Interviewer: What is the starting design, and how does it sit?

Designer: The target is an Apple domain-containing protein from Sclerotiniaceae: MKITTPLTCLFLNFASYTTINAQTAADTINSCQAQNANNFIFASYDGDLAATYAYSLCFPFQIFGNTLESALFCRDAHCSFYSDDDCTTPSAFSITPIPFIQNQGLPTKLTSSLGWKSAKCGSSLVGFTLGQ

The starting design is a 93-residue minibinder: QEFGFDENDPALSLLDQILTEESSEPEYRILLANYLQLKIIFESVRKVLGDSEESKKLIDEIAEEYKEEFKEQFGDKFNEEAFDKFAEAVKKQ

Here is the predicted structure of the unmutated complex.
Amino acid sequence: MKITTPLTCLFLNFASYTTINAQTAADTINSCQAQNANNFIFASYDGDLAATYAYSLCFPFQIFGNTLESALFCRDAHCSFYSDDDCTTPSAFSITPIPFIQNQGLPTKLTSSLGWKSAKCGSSLVGFTLGQ
Amino acid sequence: QEFGFDENDPALSLLDQILTEESSEPEYRILLANYLQLKIIFESVRKVLGDSEESKKLIDEIAEEYKEEFKEQFGDKFNEEAFDKFAEAVKKQ
């Protein structure tokens, strides 16, 4: 049996695949988008943990004791940041939702500098609902 | 002029200089997004910390973190001097 999809499922079976080094941002974005129409970000934590998050859901920067290492926006978003892990306490430094675009990395040093521990994001910063 | 009236925001006019080559449409979208991010974040820092030494120091640290992100993302296309001018223009707003 031949495996003809070298970039599929890389985050599910870390020890198994020799093609893991070929994954691109484009492949990550495509997988994130295909998994759920509302997914906006692909997050990589330490401990080989990865997750996608959908609009309106809380995106924590630490989960199960694993710390966020990188995150890639797979769709445009505007985000509000929180000083706790569960999107309860708005950060004083997050007054206006901050726009991010597809294929942009989350600046994780920035989030640490401002004490941000979680985010909630809405769809598209330039495709806002008309006058609503 | 009043807010949002000036079509020639100095920081916006500097976006075209941050890359040593003409920006592609996806690259320009990234530049514009980062401009909006810095504007919003600097305004938030000033509202929280006022016109203080702490505010200026944090704003400078944030600008440096964005500069390092641009170096990683754009590599040899990144014009560091042009970014410094751009960041100063955003700080003055």
């Amino acid at each position: 049996m031949k495996i003809t999809t070298p970039l599929t499922c890389l985050f599910l079976n870390f020890a198994s695949y020799t093609t893991i080094n070929a994954q691109t941002a484009a492949d990550t974005i495509n997988s994130c988008q295909a998994q759920n129409a509302n997914n906006f970000i692909f997050a990589s934590y330490d401990g080989d943990l990865a997750a996608t998050y959908a609009y309106s859901l809380c995106f924590p920067f630490q989960i199960f004791g694993n710390t966020l290492e990188s995150a890639l926006f797979c769709r445009d978003a505007h985000c509000s940041f929180y000083s706790d892990d569960d999107c309860t306490t708005p950060s004083a430094f997050s007054i206006t939702p901050i726009p991010f675009i597809q294929n942009q990395g989350l600046p994780t040093k920035l989030t640490s500098s401002l004490g941000w521990k979680s985010a909630k994001c809405g769809s598209s910063l330039v495709g806002f609902t008309l006058g609503q | 002029q009043e807010f949002g009236f000036d079509e020639n925001d100095p920081a916006l006019s500097l976006l075209d200089q941050i890359l040593t080559e003409e920006s592609s449409e996806p690259e320009y979208r990234i530049l514009l997004a980062n401009y909006l991010q810095l504007k919003i974040i600097f305004e938030s820092v000033r509202k929280v910390l006022g016109d203080s030494e702490e505010s200026k120091k944090l704003i400078d640290e944030i600008a440096e973190e964005y500069k390092e992100e641009f170096k990683e993302q754009f590599g040899d296309k990144f014009n560091e001097e042009a970014f410094d001018k751009f960041a100063e223009a955003v700080k003055k707003q």

Structures and binding changes alike are computed, not measured in a lab. The binder's second helix lies along a largely hydrophobic target stretch from Ala92 to Ile101. There, binder Gln37 hydrogen-bonds to the target's Pro99 backbone and Gln104, and binder Arg29 forms a salt bridge with target Asp76. The third helix covers target Leu110 and Leu114. Each step mutates the parent, the best binder so far.

Interviewer: Should I expect glutamine 37 to leucine, isoleucine 41 to valine and valine 45 to glycine to boost binding?

Designer: No, expect a steep decline. Leucine cannot make Gln37's hydrogen bonds, and glycine hardly reaches target Phe93. The binder shifts and loses its salt bridge.

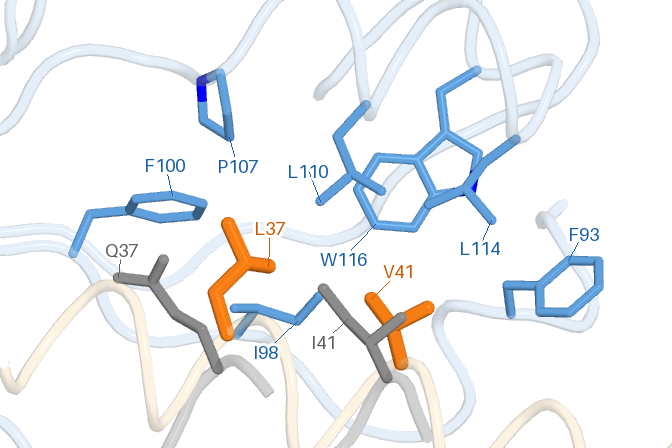
Glutamine 37 to leucine and isoleucine 41 to valine near target Ile98 and Leu110, with old side chains gray, new ones orange and the target blue. Only one of the repeated predictions is pictured each time, with dashes for its possible hydrogen bonds; the discussion ignores those that don't recur across predictions.

Interviewer: How would you describe the impact of alanine 33 to asparagine, tyrosine 66 to alanine and glutamate 69 to methionine?

Designer: Strongly negative, most likely. Asn33 adds hydrogen bonds and Met69 reaches target Leu110, but Ala66 lets go of that leucine. In the shifted pose, binder Ile40 leaves target Thr96 and Ile98, so lost packing may outweigh the gains.

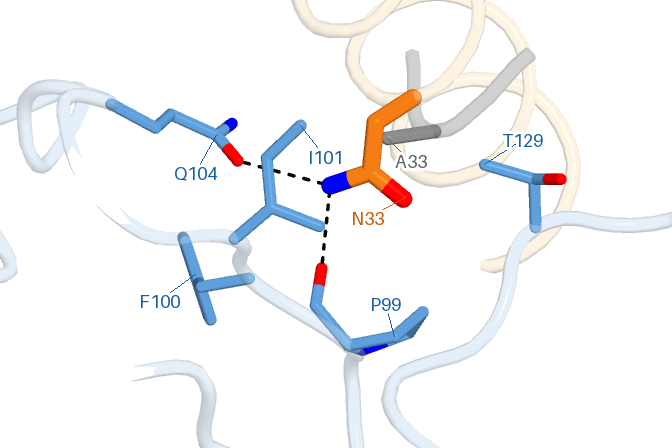
Alanine 33 to asparagine beside target Pro99, Ile101 and Gln104.

Interviewer: Rank leucine 36 to isoleucine, leucine 58 to glycine and tyrosine 66 to isoleucine against the parent.

Designer: The parent is predicted to bind far more strongly. Both isoleucines keep their partners, but Gly58 gives up target Phe93 and Leu114, and glycine may also loosen the helix.

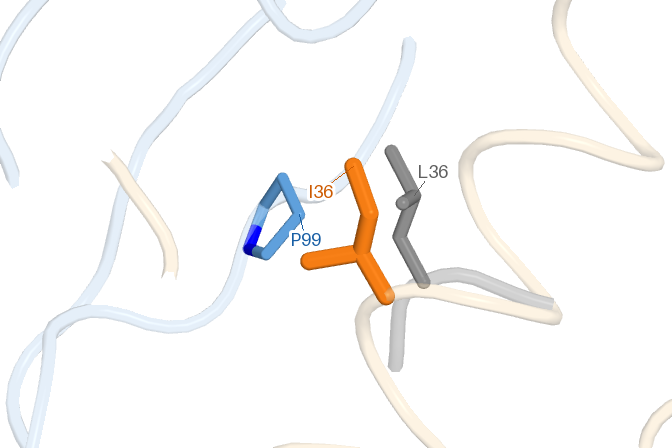
Leucine 36 to isoleucine beside target Pro99.

Interviewer: Do alanine 33 to glycine, lysine 47 to histidine and leucine 49 to proline damage the interface?

Designer: Yes, binding likely suffers badly. No reliable pose emerges. The old residues touched target Ile101, Ile95 and Phe93, and glycine and proline plausibly destabilize the helix carrying them.

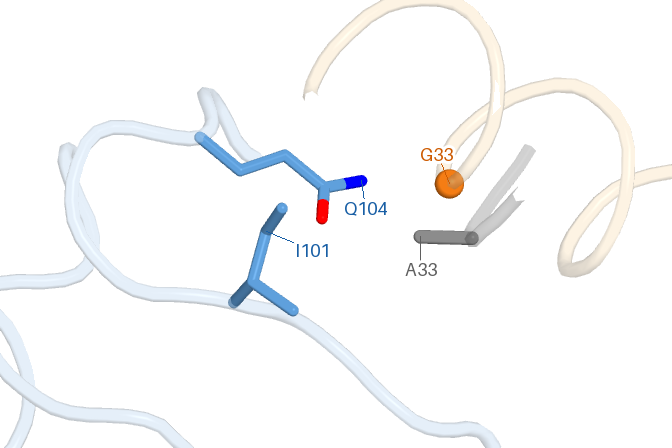
Alanine 33 to glycine near target Ile101 and Gln104.

Interviewer: Should aspartate 6 to proline with serine 44 to aspartate improve binding?

Designer: No, expect a decline. Position 6 stays off the interface. Asp44 hydrogen-bonds to target Ile95 and Thr96 but loses serine's contact with Phe93, and the salt bridge breaks as the binder moves.

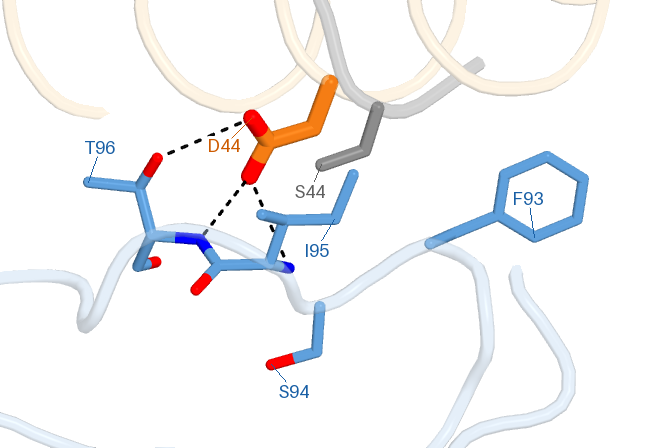
Serine 44 to aspartate near target Phe93 to Thr96, with the old binder laid onto the new pose.

Interviewer: What is the impact of glutamine 37 to tyrosine with leucine 58 to lysine?

Designer: Very negative, most likely. Tyrosine touches more hydrophobic surface but drops glutamine's hydrogen bonds, while charged Lys58 only grazes target Leu114. Again the pose moves and the salt bridge goes.

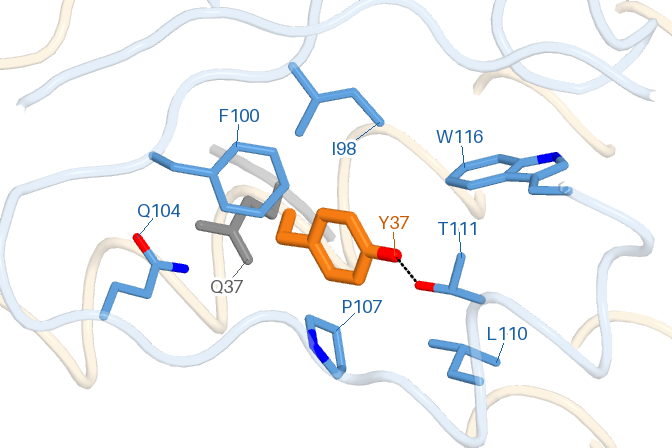
Glutamine 37 to tyrosine among target Ile98, Phe100, Pro107 and Leu110.

Interviewer: How do isoleucine 30 to glutamine, asparagine 34 to phenylalanine and glutamate 69 to arginine rank against the parent?

Designer: The parent appears much stronger. Gln30 still touches target Ile101, Phe34 rests on target Gln104, and Arg69 bonds to the target's Leu106 backbone. Binder Ile40 loses target Thr96, but that hardly explains such a drop.

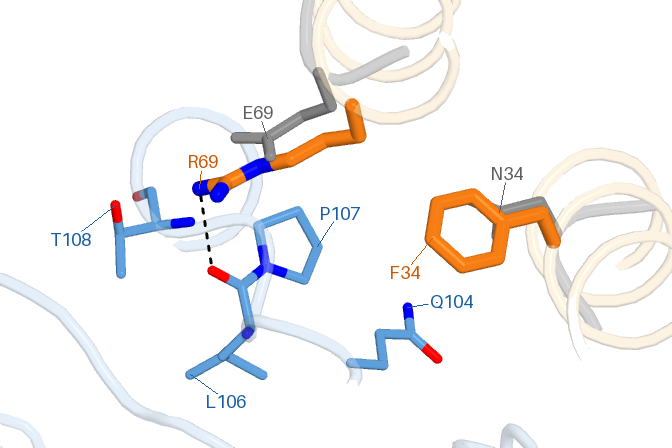
Glutamate 69 to arginine and asparagine 34 to phenylalanine near target Gln104, Leu106 and Pro107.

Interviewer: Do valine 45 to isoleucine, isoleucine 62 to alanine and glutamate 65 to glutamine harm the interface?

Designer: No, binding likely holds, though without a gain the parent stays. Ile45 trades target Phe93 for Leu114, and Ala62 still reaches target Leu110. Gln65 loses glutamate's hydrogen bonds, but binder Glu61 takes over the one to target Ser113, perhaps compensating.

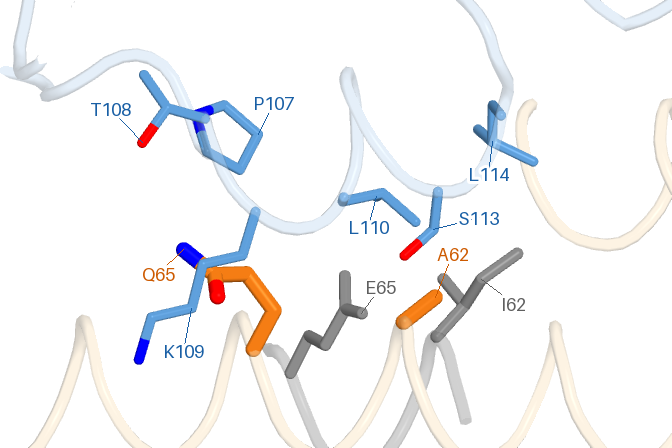
Glutamate 65 to glutamine and isoleucine 62 to alanine near target Lys109, Leu110 and Ser113.

Interviewer: Should I expect a boost from valine 45 to alanine with tyrosine 66 to glutamate?

Designer: No, expect a large decline. They still touch target Phe93 and Leu110, respectively, but a smaller side chain and a charged one probably cover those hydrophobic residues poorly.

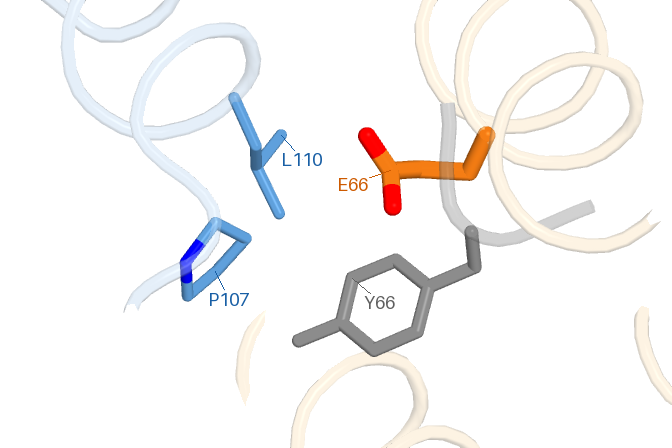
Tyrosine 66 to glutamate near target Pro107 and Leu110.

Interviewer: How would you describe leucine 36 to phenylalanine with glutamine 37 to isoleucine?

Designer: Sharply negative, most likely. Phe36 adds target Phe128, but Ile37 keeps only glutamine's packing, without its hydrogen bonds. The binder slides, breaking the salt bridge.

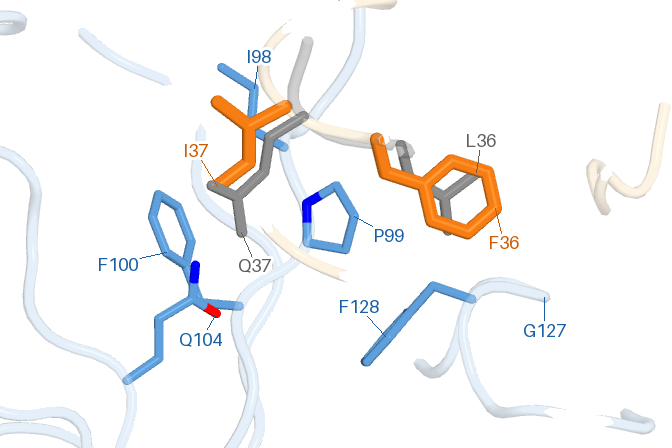
Glutamine 37 to isoleucine and leucine 36 to phenylalanine near target Pro99, Phe100 and Phe128.

Interviewer: Rank glutamine 37 to tyrosine, serine 44 to isoleucine and glutamine 73 to asparagine against the parent.

Designer: The parent is predicted to be far stronger. Tyr37 bonds to target Thr111 instead of Pro99 and Gln104, Ile44 leaves target Ile95, and Asn73 makes no lasting contact. Replacing Gln37 again accompanies a displaced pose, suggesting that it positions the helix.

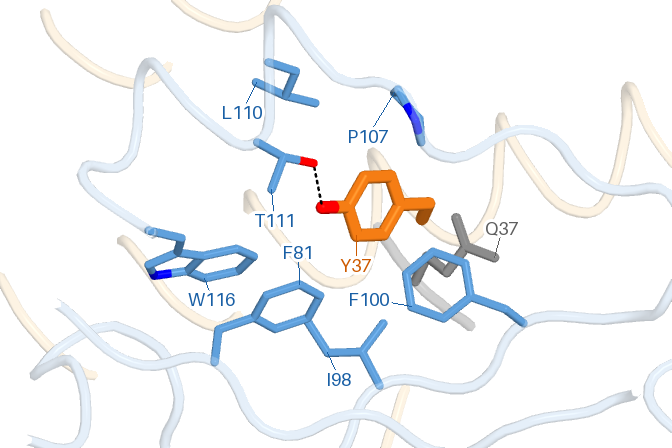
Glutamine 37 to tyrosine near target Phe100, Leu110 and Thr111.

Interviewer: Do arginine 29 to leucine, leucine 58 to threonine and glutamate 65 to phenylalanine damage binding?

Designer: Yes, probably severely. The pose becomes uncertain. Leu29 cannot form the salt bridge, Phe65 cannot make glutamate's hydrogen bonds, and Thr58 offers less hydrophobic surface. Any could contribute.

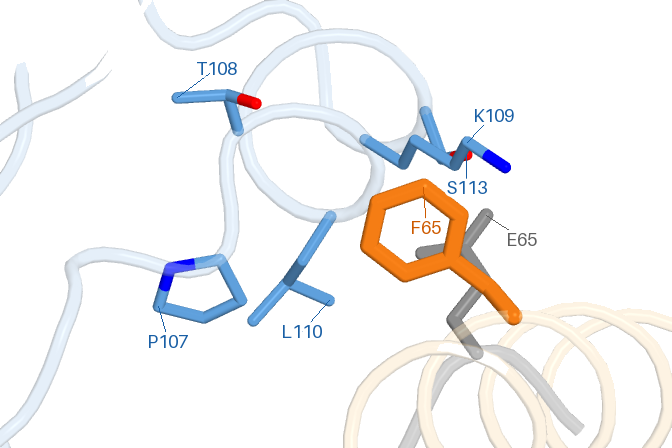
Glutamate 65 to phenylalanine near target Lys109, Leu110 and Ser113, with the variant laid onto the parent's pose.

Interviewer: Should phenylalanine 3 to tyrosine, phenylalanine 5 to valine and glutamate 69 to aspartate boost binding?

Designer: Yes, a boost is likely, and this becomes the parent. None had a steady contact before. Now Tyr3 hydrogen-bonds to the target's Pro97 backbone and lies against Pro99, while Val5 meets target Phe128. Asp69 just brushes target Pro107, and binder Glu65 gains bonds to the target backbone. Recruiting the N-terminal loop may help, though no mutation is isolated.

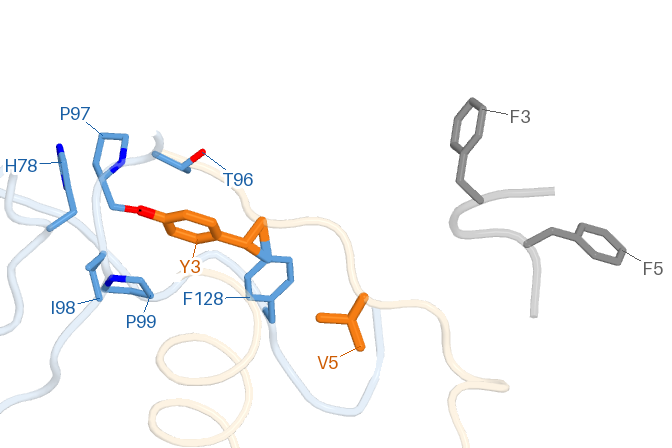
Phenylalanine 3 to tyrosine and phenylalanine 5 to valine near target Pro97, Pro99 and Phe128, with the old binder laid onto the new pose.

Interviewer: What is the impact of tyrosine 3 to isoleucine with tyrosine 28 to aspartate?

Designer: Strongly negative, most likely. Ile3 loses both of tyrosine's contacts, consistent with the ring and hydroxyl mattering. But Asp28, which only skims target Leu130, could share the blame.

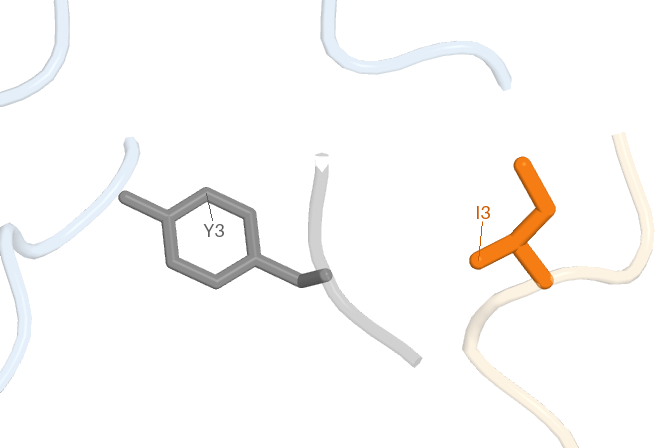
Tyrosine 3 to isoleucine, with the old binder laid onto the new pose and no target residue close enough to draw.

Interviewer: Which is predicted to bind more strongly, the parent or leucine 58 to isoleucine with glutamine 73 to arginine?

Designer: The variant is predicted to be stronger and becomes the parent. Ile58 has less contact with target Leu114, but the longer Arg73 bonds to the backbone of target Asn103, which glutamine only grazed. Binder Asn34 also bonds to target Gln104. Those bonds plausibly explain the gain.

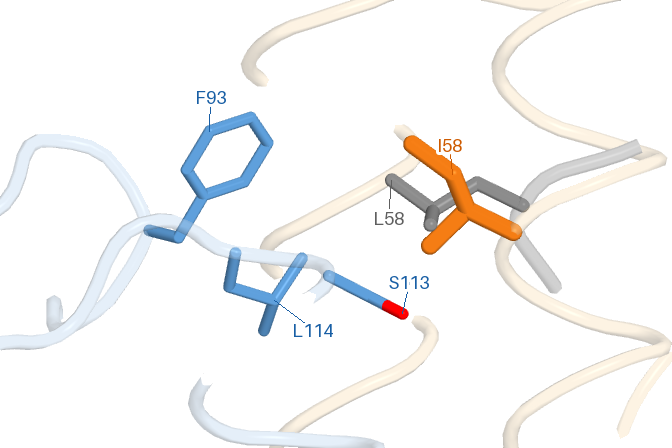
Leucine 58 to isoleucine near target Phe93, Ser113 and Leu114.

Interviewer: Do alanine 33 to valine and serine 44 to aspartate damage the interface?

Designer: Yes, binding likely suffers. Val33 loses alanine's contact with target Phe128. In this parent, Ser44 bonds to the target's Phe93 backbone, and aspartate abandons that for Ile95. Binder Gln37 also loses its packing.

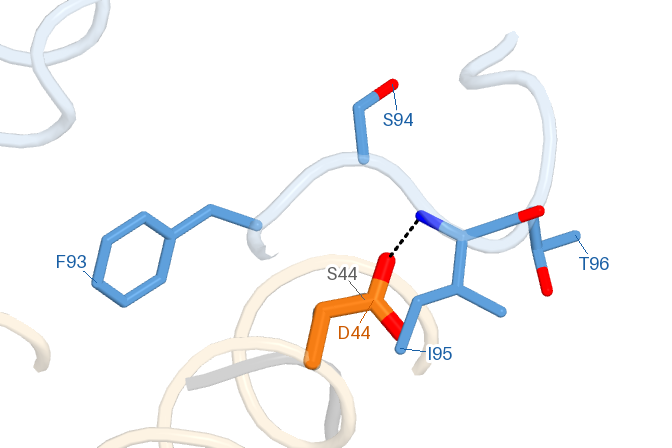
Serine 44 to aspartate near target Phe93 and Ile95.

Interviewer: Should I expect gains from glutamate 2 to threonine with serine 44 to aspartate?

Designer: No, expect a large decline. Position 2 is peripheral either way. Asp44 again leaves target Phe93, and its new backbone bonds may not repay the cost of placing a charge against hydrophobic surface.

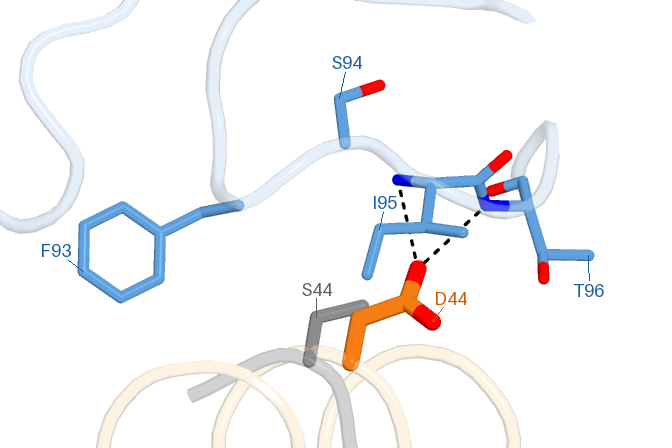
Serine 44 to aspartate beside target Phe93, Ile95 and Thr96.

Interviewer: And the impact of alanine 33 to valine, leucine 36 to valine and serine 44 to aspartate?

Designer: Very negative, most likely. Val33 swaps target Phe128 for Leu130, Val36 swaps target Pro99 for Phe128, and Asp44 again loses target Phe93. Shortening Leu36 probably adds to the decline seen with the other two mutations together.

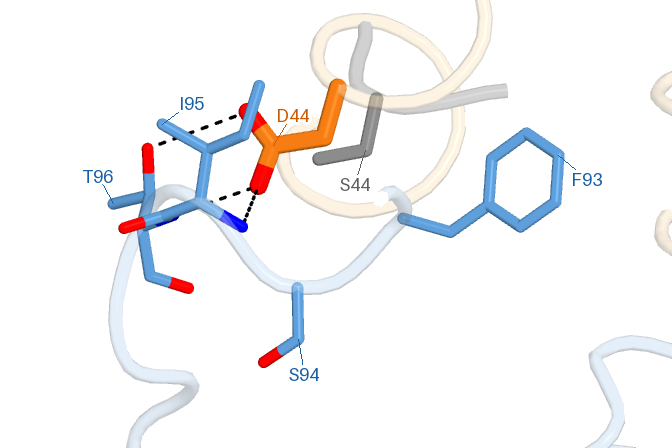
Serine 44 to aspartate alongside target Phe93 to Thr96.

Interviewer: Which design comes out best?

Designer: The one carrying phenylalanine 3 to tyrosine, phenylalanine 5 to valine, leucine 58 to isoleucine, glutamate 69 to aspartate and glutamine 73 to arginine. It has a confident modelled interface and is predicted to bind better than the start: QEYGVDENDPALSLLDQILTEESSEPEYRILLANYLQLKIIFESVRKVLGDSEESKKIIDEIAEEYKEDFKERFGDKFNEEAFDKFAEAVKKQ

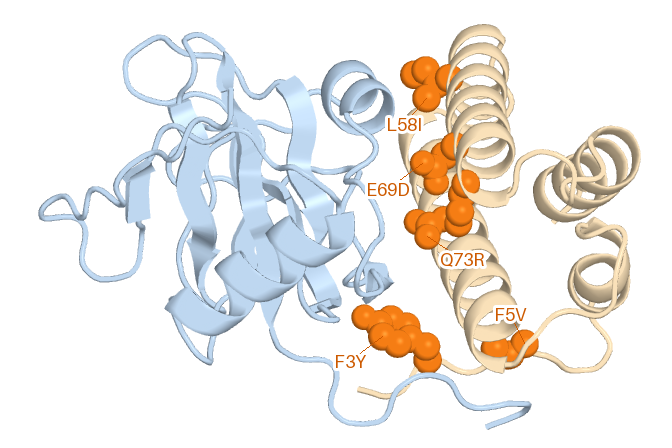
The final complex, target pale blue and binder pale orange, with side chains that differ from the start as orange spheres.

Interviewer: What does this target want from a binder?

Designer: Mutations came in groups, so single positions are inferences. The predictions favor a helix with hydrophobic Leu36, Ile40, Ile41, Val45, Val48 and Leu49 covering the target from Ala92 to Pro99, and small Ala33 and Ser44. Ile62 and Tyr66 cover target Leu110 and Pro107.

They also favor well-placed polar groups on the binder: Gln37 for target Pro99 and Gln104, Arg29 for target Asp76, and Glu65 and Arg73 for the target backbone, although glutamine seems tolerated at 65. Tyr3 with Val5 looks useful, though Tyr3's contacts are not steady in the final model.

The predictions disfavor replacing Gln37 with hydrophobic or aromatic residues, putting glycine or proline in the helices, and adding charge at 44, 58 or 66. Extra contacts seem to count for little when they displace the binder.